# Minibinder design against a Corynebacterium peptidase M23 domain-containing protein

Target sequence: MRWLIPLTVFLLCVTPAHAYVSPTGTVHVLRAFDRPEHDWLPGHRGVDLSLPVGGQVVAAGPGVVAFAGVVAGTPTVSVDHADGVRTTYQPVHARVSRGDEVREGQMLGVLGHPVDGYPGLHWGARRGQADYLNPLSLLDAPVIRLKPNP

Starting binder sequence: SEEEREMRQDAMEIYTDIALDNPGRNVREELEKMKKEGPPPGMSKEQWEEFLKDFEEMAKMYEEELKQQ

All structures and effects on binding described here were computed predictions, not measurements.

## Helix 1 and the target's strands

Design 1 put aspartate in place of the binder's Ala19, which grazed target Val71, and glutamate in place of Pro23, which grazed target Arg98. The variant showed far poorer predicted binding and had no reliable docked position. A charge beside a hydrophobic valine or a loop loosened by losing proline could have been responsible.

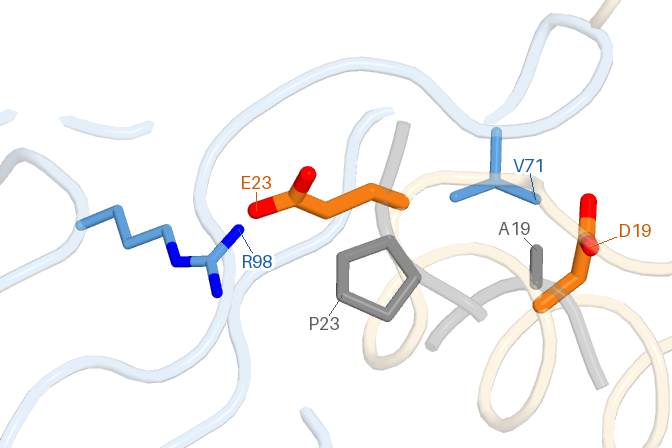
Aspartate in place of Ala19 and glutamate in place of Pro23, overlaid on the parent's pose near target Val71 and Arg98, with old side chains gray, new ones orange and target residues blue. These views use one predicted model apiece and draw its polar contacts as dashes; a bond that most other predictions lack is treated as absent in the text.

Design 2 had asparagine in place of Tyr15, which lay against target Val71 and Ala72, and glutamate in place of Asp21, which formed salt bridges with target Arg86 and Arg126. With both mutations, predicted engagement was severely impaired, and the binder could not be placed with confidence. Asparagine may have covered the hydrophobic patch poorly, or the longer glutamate may have misaligned the salt bridges.

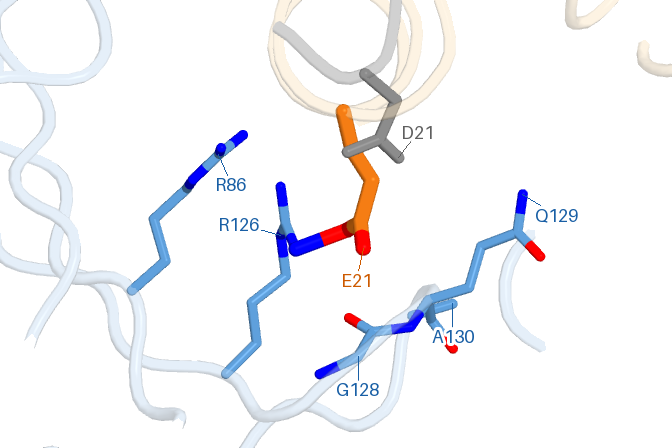
Glutamate in place of Asp21, with target Arg86, Arg126 and Gln129.

Design 3 introduced glutamate in place of Thr16, which touched and hydrogen-bonded to target Gln90. Grafting this onto the parent sequence greatly loosened its modelled grip, leaving no dependable pose. A site suited to a short, neutral side chain probably could not accommodate a long, charged one.

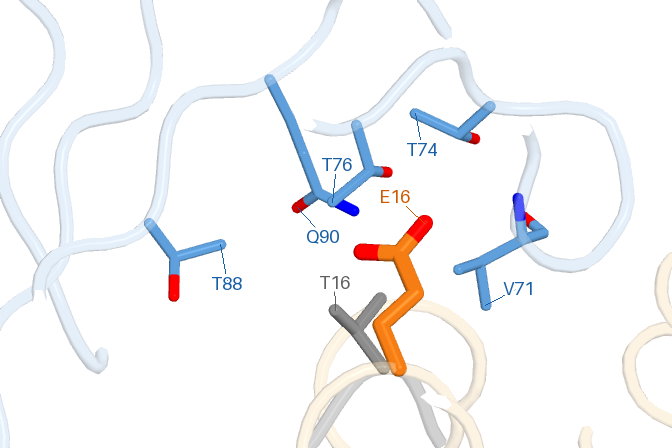
Glutamate in place of Thr16, overlaid on the parent's pose near target Thr76, Thr88 and Gln90.

## Helix 2 and the target loop around Arg45

Design 4 used lysine in place of Arg28, a helix 2 residue with no consistent target contact. After this mutation, predicted affinity was about the same. Lysine kept the positive charge and also stayed clear of the target.

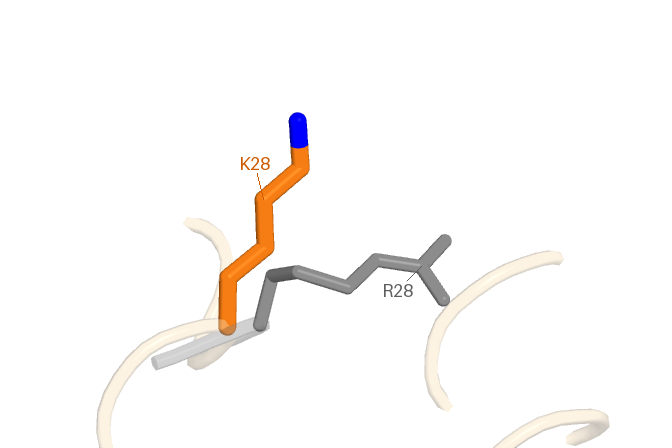
Lysine in place of Arg28, with no target residue close enough to draw.

Design 5 placed leucine at Glu13 in helix 1. The glutamate had rested against target His44, Arg45 and His122, holding Arg45 through both a salt bridge and a backbone hydrogen bond. For the leucine variant, predicted association was strongly disfavored relative to the parent sequence. Leucine touched only His122, and new contacts elsewhere, including binder Glu2 with target Tyr118, did not compensate. This polar site apparently needed the carboxylate.

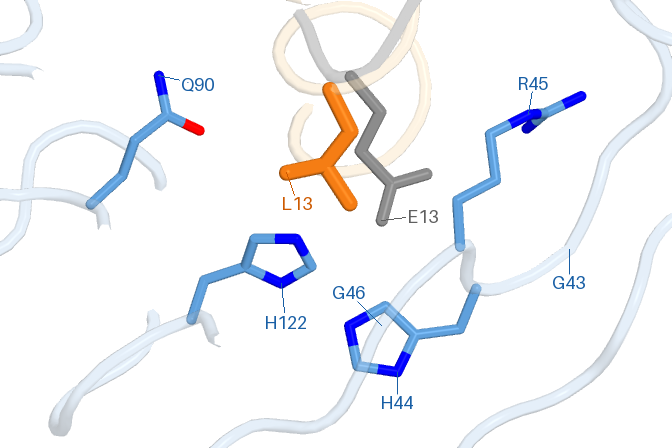
Leucine in place of Glu13, with target His44, Arg45 and His122.

Design 6 had serine in place of Asp10, which touched target Pro42, hydrogen-bonded to the Gly43 backbone and formed a salt bridge with Arg45. The variant showed better predicted binding and became the parent sequence. Serine retained only the Gly43 hydrogen bond, while binder Met7 gained contact with target Pro42. A small, neutral group may have fitted the loop better, particularly with the binder's Glu13 already supplying a charge to Arg45.

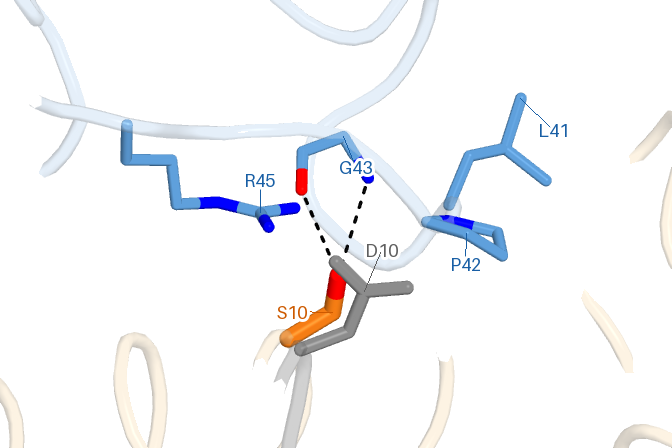
Serine in place of Asp10, with target Pro42, Gly43 and Arg45.

## Around target Val71 and Ala72

Design 7 put glutamine in place of Met61, which leaned on target Ala72 from helix 3. With this mutation, predicted engagement was preserved, and the parent sequence was kept. Glutamine still reached Ala72, now joined by binder Tyr62, suggesting that a polar side chain of similar length could serve here.

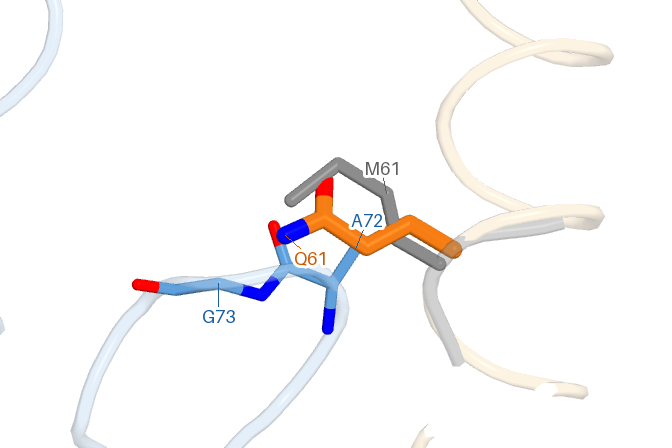
Glutamine in place of Met61, with target Ala72 and Gly73.

Design 8 combined glutamine in place of Met61, the Ala72 contact, with aspartate in place of Glu29, which lay off the interface in helix 2. Grafting the pair onto the parent sequence left its modelled grip essentially unchanged. Binder Gln61 and Tyr62 again met target Ala72, and the shorter acid made no steady contact.

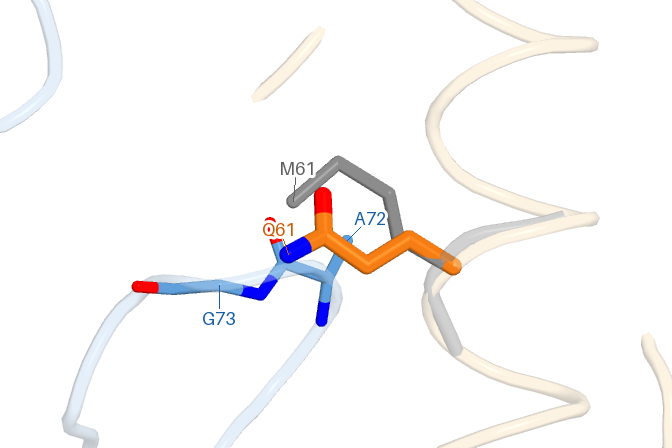
Glutamine in place of Met61 in the double mutant, beside target Ala72 and Gly73.

Design 9 introduced tryptophan in place of Ile18, a helix 1 residue without a lasting target contact. Afterward, predicted affinity was about the same, and the mutation was not kept. Tryptophan did not engage the target either, which probably explained the tolerance for its bulk. Binder Tyr62 gained contact with target Ala72, while Met12 lost target Val71.

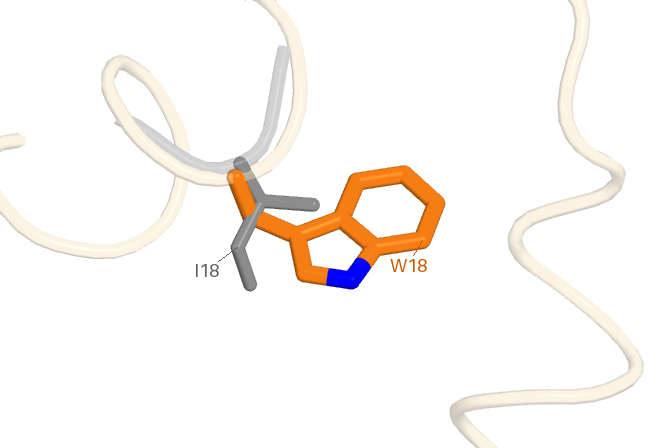
Tryptophan in place of Ile18, with no target residue within drawing range.

Design 10 had phenylalanine in place of Tyr15, which covered target Val71 and Ala72, and glutamine in place of Met61, which also met Ala72. For this binder, predicted association was on par with the parent sequence, which stayed. Both new residues preserved their predecessors' contacts, so the tyrosine hydroxyl appeared dispensable on this nonpolar patch.

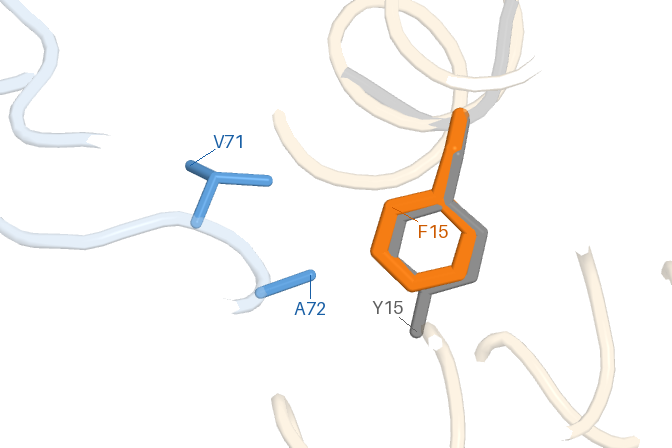
Phenylalanine in place of Tyr15, with target Val71 and Ala72.

## Helix 1 from target Gly43 to Phe67

Design 11 placed tyrosine at Ser10, the hydrogen-bond partner of the target's Gly43 backbone. The variant showed much poorer predicted binding. Tyrosine bonded to the target's Trp40 backbone instead and pressed against Trp40, Leu41, Pro42 and Arg45. However, binder Ile14 lost Trp40, and Met12 lost target Val71 and Ala72. The large ring probably wedged helix 1 out of position.

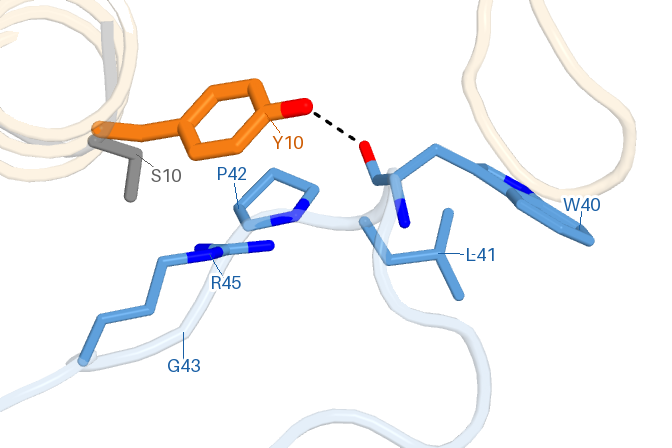
Tyrosine in place of Ser10, with target Trp40 through Gly43 and Arg45.

Design 12 put leucine in place of Ser10, which bonded to target Gly43, and tyrosine in place of Leu20, which touched target Phe67 and bonded through its backbone to Arg86. With these mutations, predicted engagement was badly impaired, and no trustworthy pose emerged. Leucine lacked serine's hydroxyl and both replacements added bulk, so either site could have been at fault.

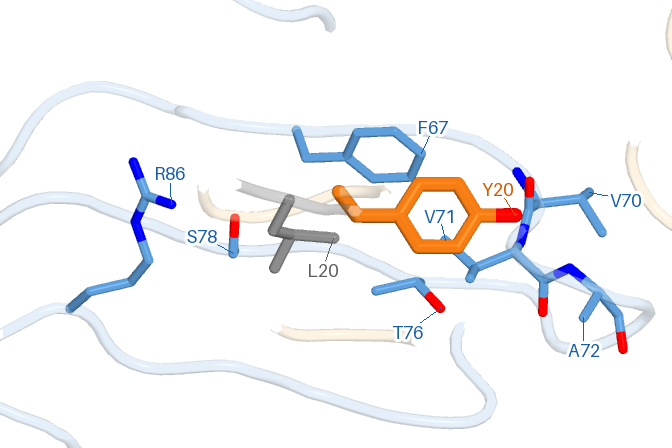
Tyrosine in place of Leu20, overlaid on the parent's pose near target Phe67, Ser78 and Arg86.

Design 13 paired phenylalanine in place of Tyr15, on target Val71 and Ala72, with tryptophan in place of Ile18, off the interface. Grafting both onto the parent sequence improved its modelled grip, and this design became the new parent. Phe15 kept the same partners and Trp18 had none. Binder Met12 and Tyr62 lost target Val71, and Met34 lost target Trp40, so the contacts did not explain the gain. Neither mutation had helped in designs 9 and 10, and neither could be credited alone.

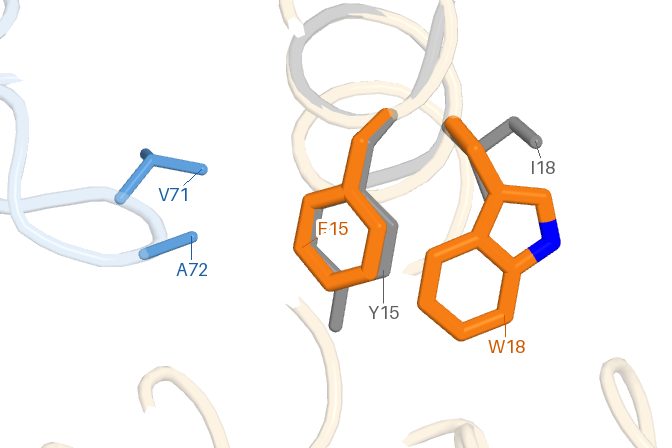
Phenylalanine in place of Tyr15 and tryptophan in place of Ile18, with target Val71 and Ala72.

Design 14 used aspartate in place of Glu2, which only brushed target Tyr118 from the start of helix 1. After this mutation, predicted affinity was much the same. Aspartate's contact was equally faint, suggesting that this position contributed little.

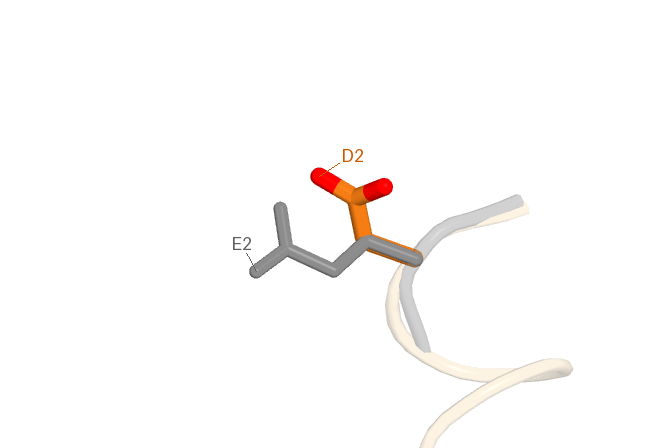
Aspartate in place of Glu2, with no target residue near enough to show.

Design 15 had isoleucine in place of Glu13, which contacted target His44, paired with the charge and backbone of Arg45, and hydrogen-bonded to His122. For this binder, predicted association was disfavored relative to the parent sequence. Isoleucine still touched Arg45 and His122 but made none of the polar bonds, and a new hydrogen bond from binder Gln9 to target Asp116 did not make up for them. As with leucine, a hydrocarbon seemed unable to replace the acid.

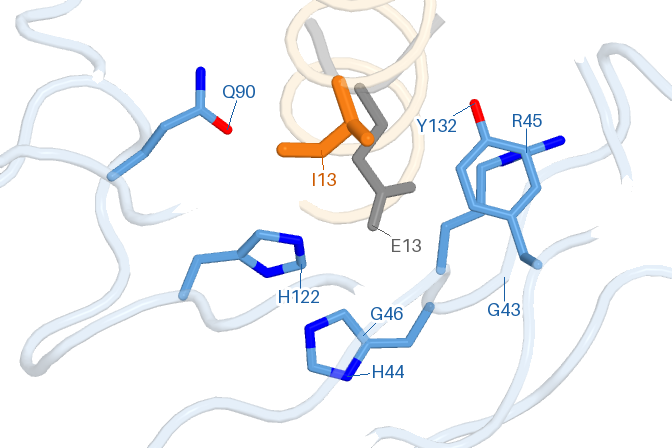
Isoleucine in place of Glu13, with target His44, Arg45 and His122.

Design 16 introduced tryptophan in place of Leu20, which sat against target Phe67. The variant showed far poorer predicted binding. Tryptophan spread across target Phe67, Thr76, Ser78, Arg86 and Thr88, but the neighboring binder Asp21 lost its salt bridge to Arg86. The larger side chain probably crowded the site, gaining surface contact at the expense of that charge pair.

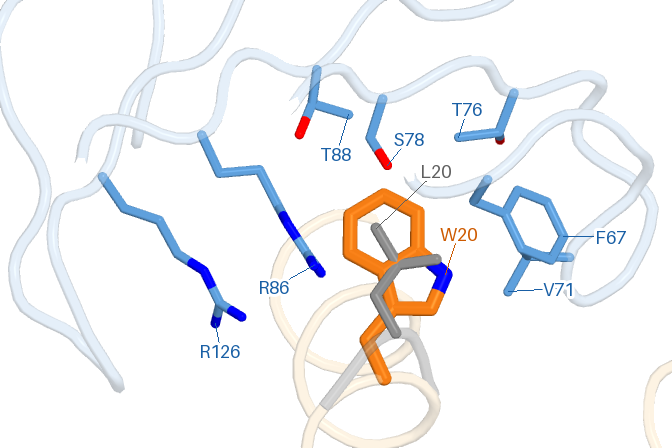
Tryptophan in place of Leu20, with target Phe67, Thr76, Ser78, Arg86 and Thr88.

## Helices 2 and 3

Design 17 put aspartate in place of Glu29, which had no steady partner on the target. With this mutation alone, predicted engagement was preserved. Aspartate kept the charge and remained off the interface, and a contact gained between binder Trp48 and target Trp40 brought no evident benefit.

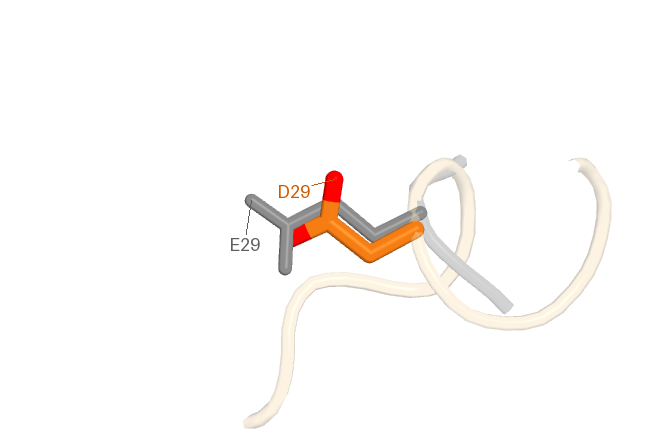
Aspartate in place of Glu29, with no target residue close enough to draw.

Design 18 had aspartate in place of Asn22, a loop residue with no consistent target contact, and phenylalanine in place of Tyr62, which skimmed target Ala72. Grafting these onto the parent sequence left its modelled grip about the same. Asp22 found no partner, while Phe62 settled against the target's hydrophobic Phe67, Val70 and Val71. Binder Met12 shifted from target Thr74 to Val71, so the new packing may have partly rearranged contacts rather than strengthened the interface.

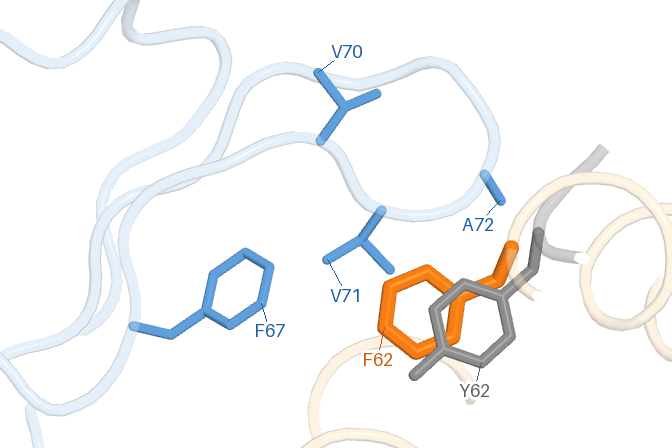
Phenylalanine in place of Tyr62, with target Phe67, Val70, Val71 and Ala72.

Design 19 brought two mutations to the current parent sequence: aspartate in place of Glu29, off the interface, and glutamine in place of Met61, on target Ala72. Afterward, predicted affinity was again about the same. Gln61 maintained the Ala72 contact and Asp29 made none, consistent with both positions tolerating these substitutions.

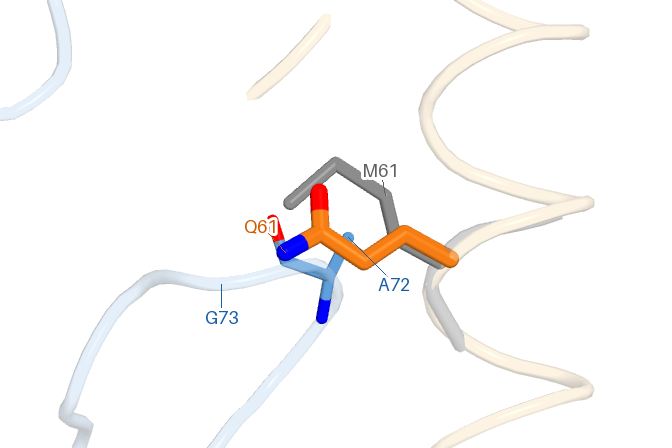
Glutamine in place of Met61 on the later parent, with target Ala72 and Gly73.

## The interface as a whole

Design 13 was the best overall, carrying serine in place of Asp10, phenylalanine in place of Tyr15 and tryptophan in place of Ile18. Its interface was modelled with confidence, and its predicted binding was far better than that of the starting binder.

Final binder sequence: SEEEREMRQSAMEIFTDWALDNPGRNVREELEKMKKEGPPPGMSKEQWEEFLKDFEEMAKMYEEELKQQ

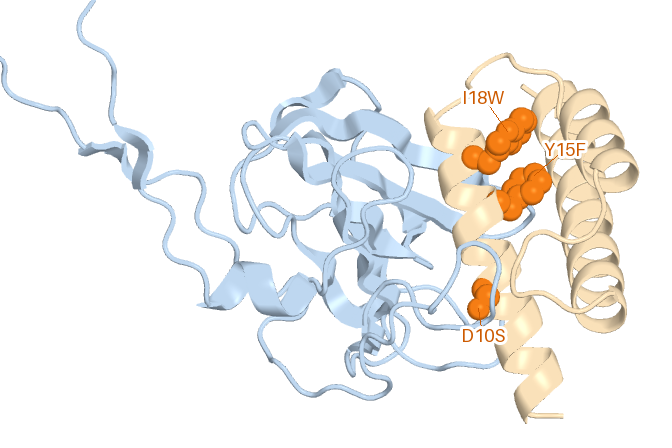
The final complex, with the target pale blue, the binder pale orange and the side chains that differ from the start as orange spheres.

The predictions favored a binder anchored by helix 1, with glutamate at position 13 against target His44, Arg45 and His122. They favored small polar residues nearby: serine at 10 for the target's Gly43 backbone and threonine at 16 for its Gln90. Binder Asp17 paired with target Arg126 and Tyr132, and Asp21 with Arg86 and Arg126, although Asp17 was never varied and Asp21 never alone.

On the nonpolar surfaces, the predictions favored an aromatic ring at 15 over target Val71 and Ala72, best as phenylalanine together with tryptophan at 18, and leucine at 20 against target Phe67. Binder Ile14, Pro40, Met43 and Phe51 surrounded target Trp40, while Met58, Met61 and Glu65 met target Ala72; of these, only position 61 was varied, and it accepted glutamine.

Conservative mutations at the periphery made little predicted difference. The predictions weighed against hydrophobic residues at 13, glutamate at 16 and bulky rings at 10 or 20, even when those rings touched more of the target.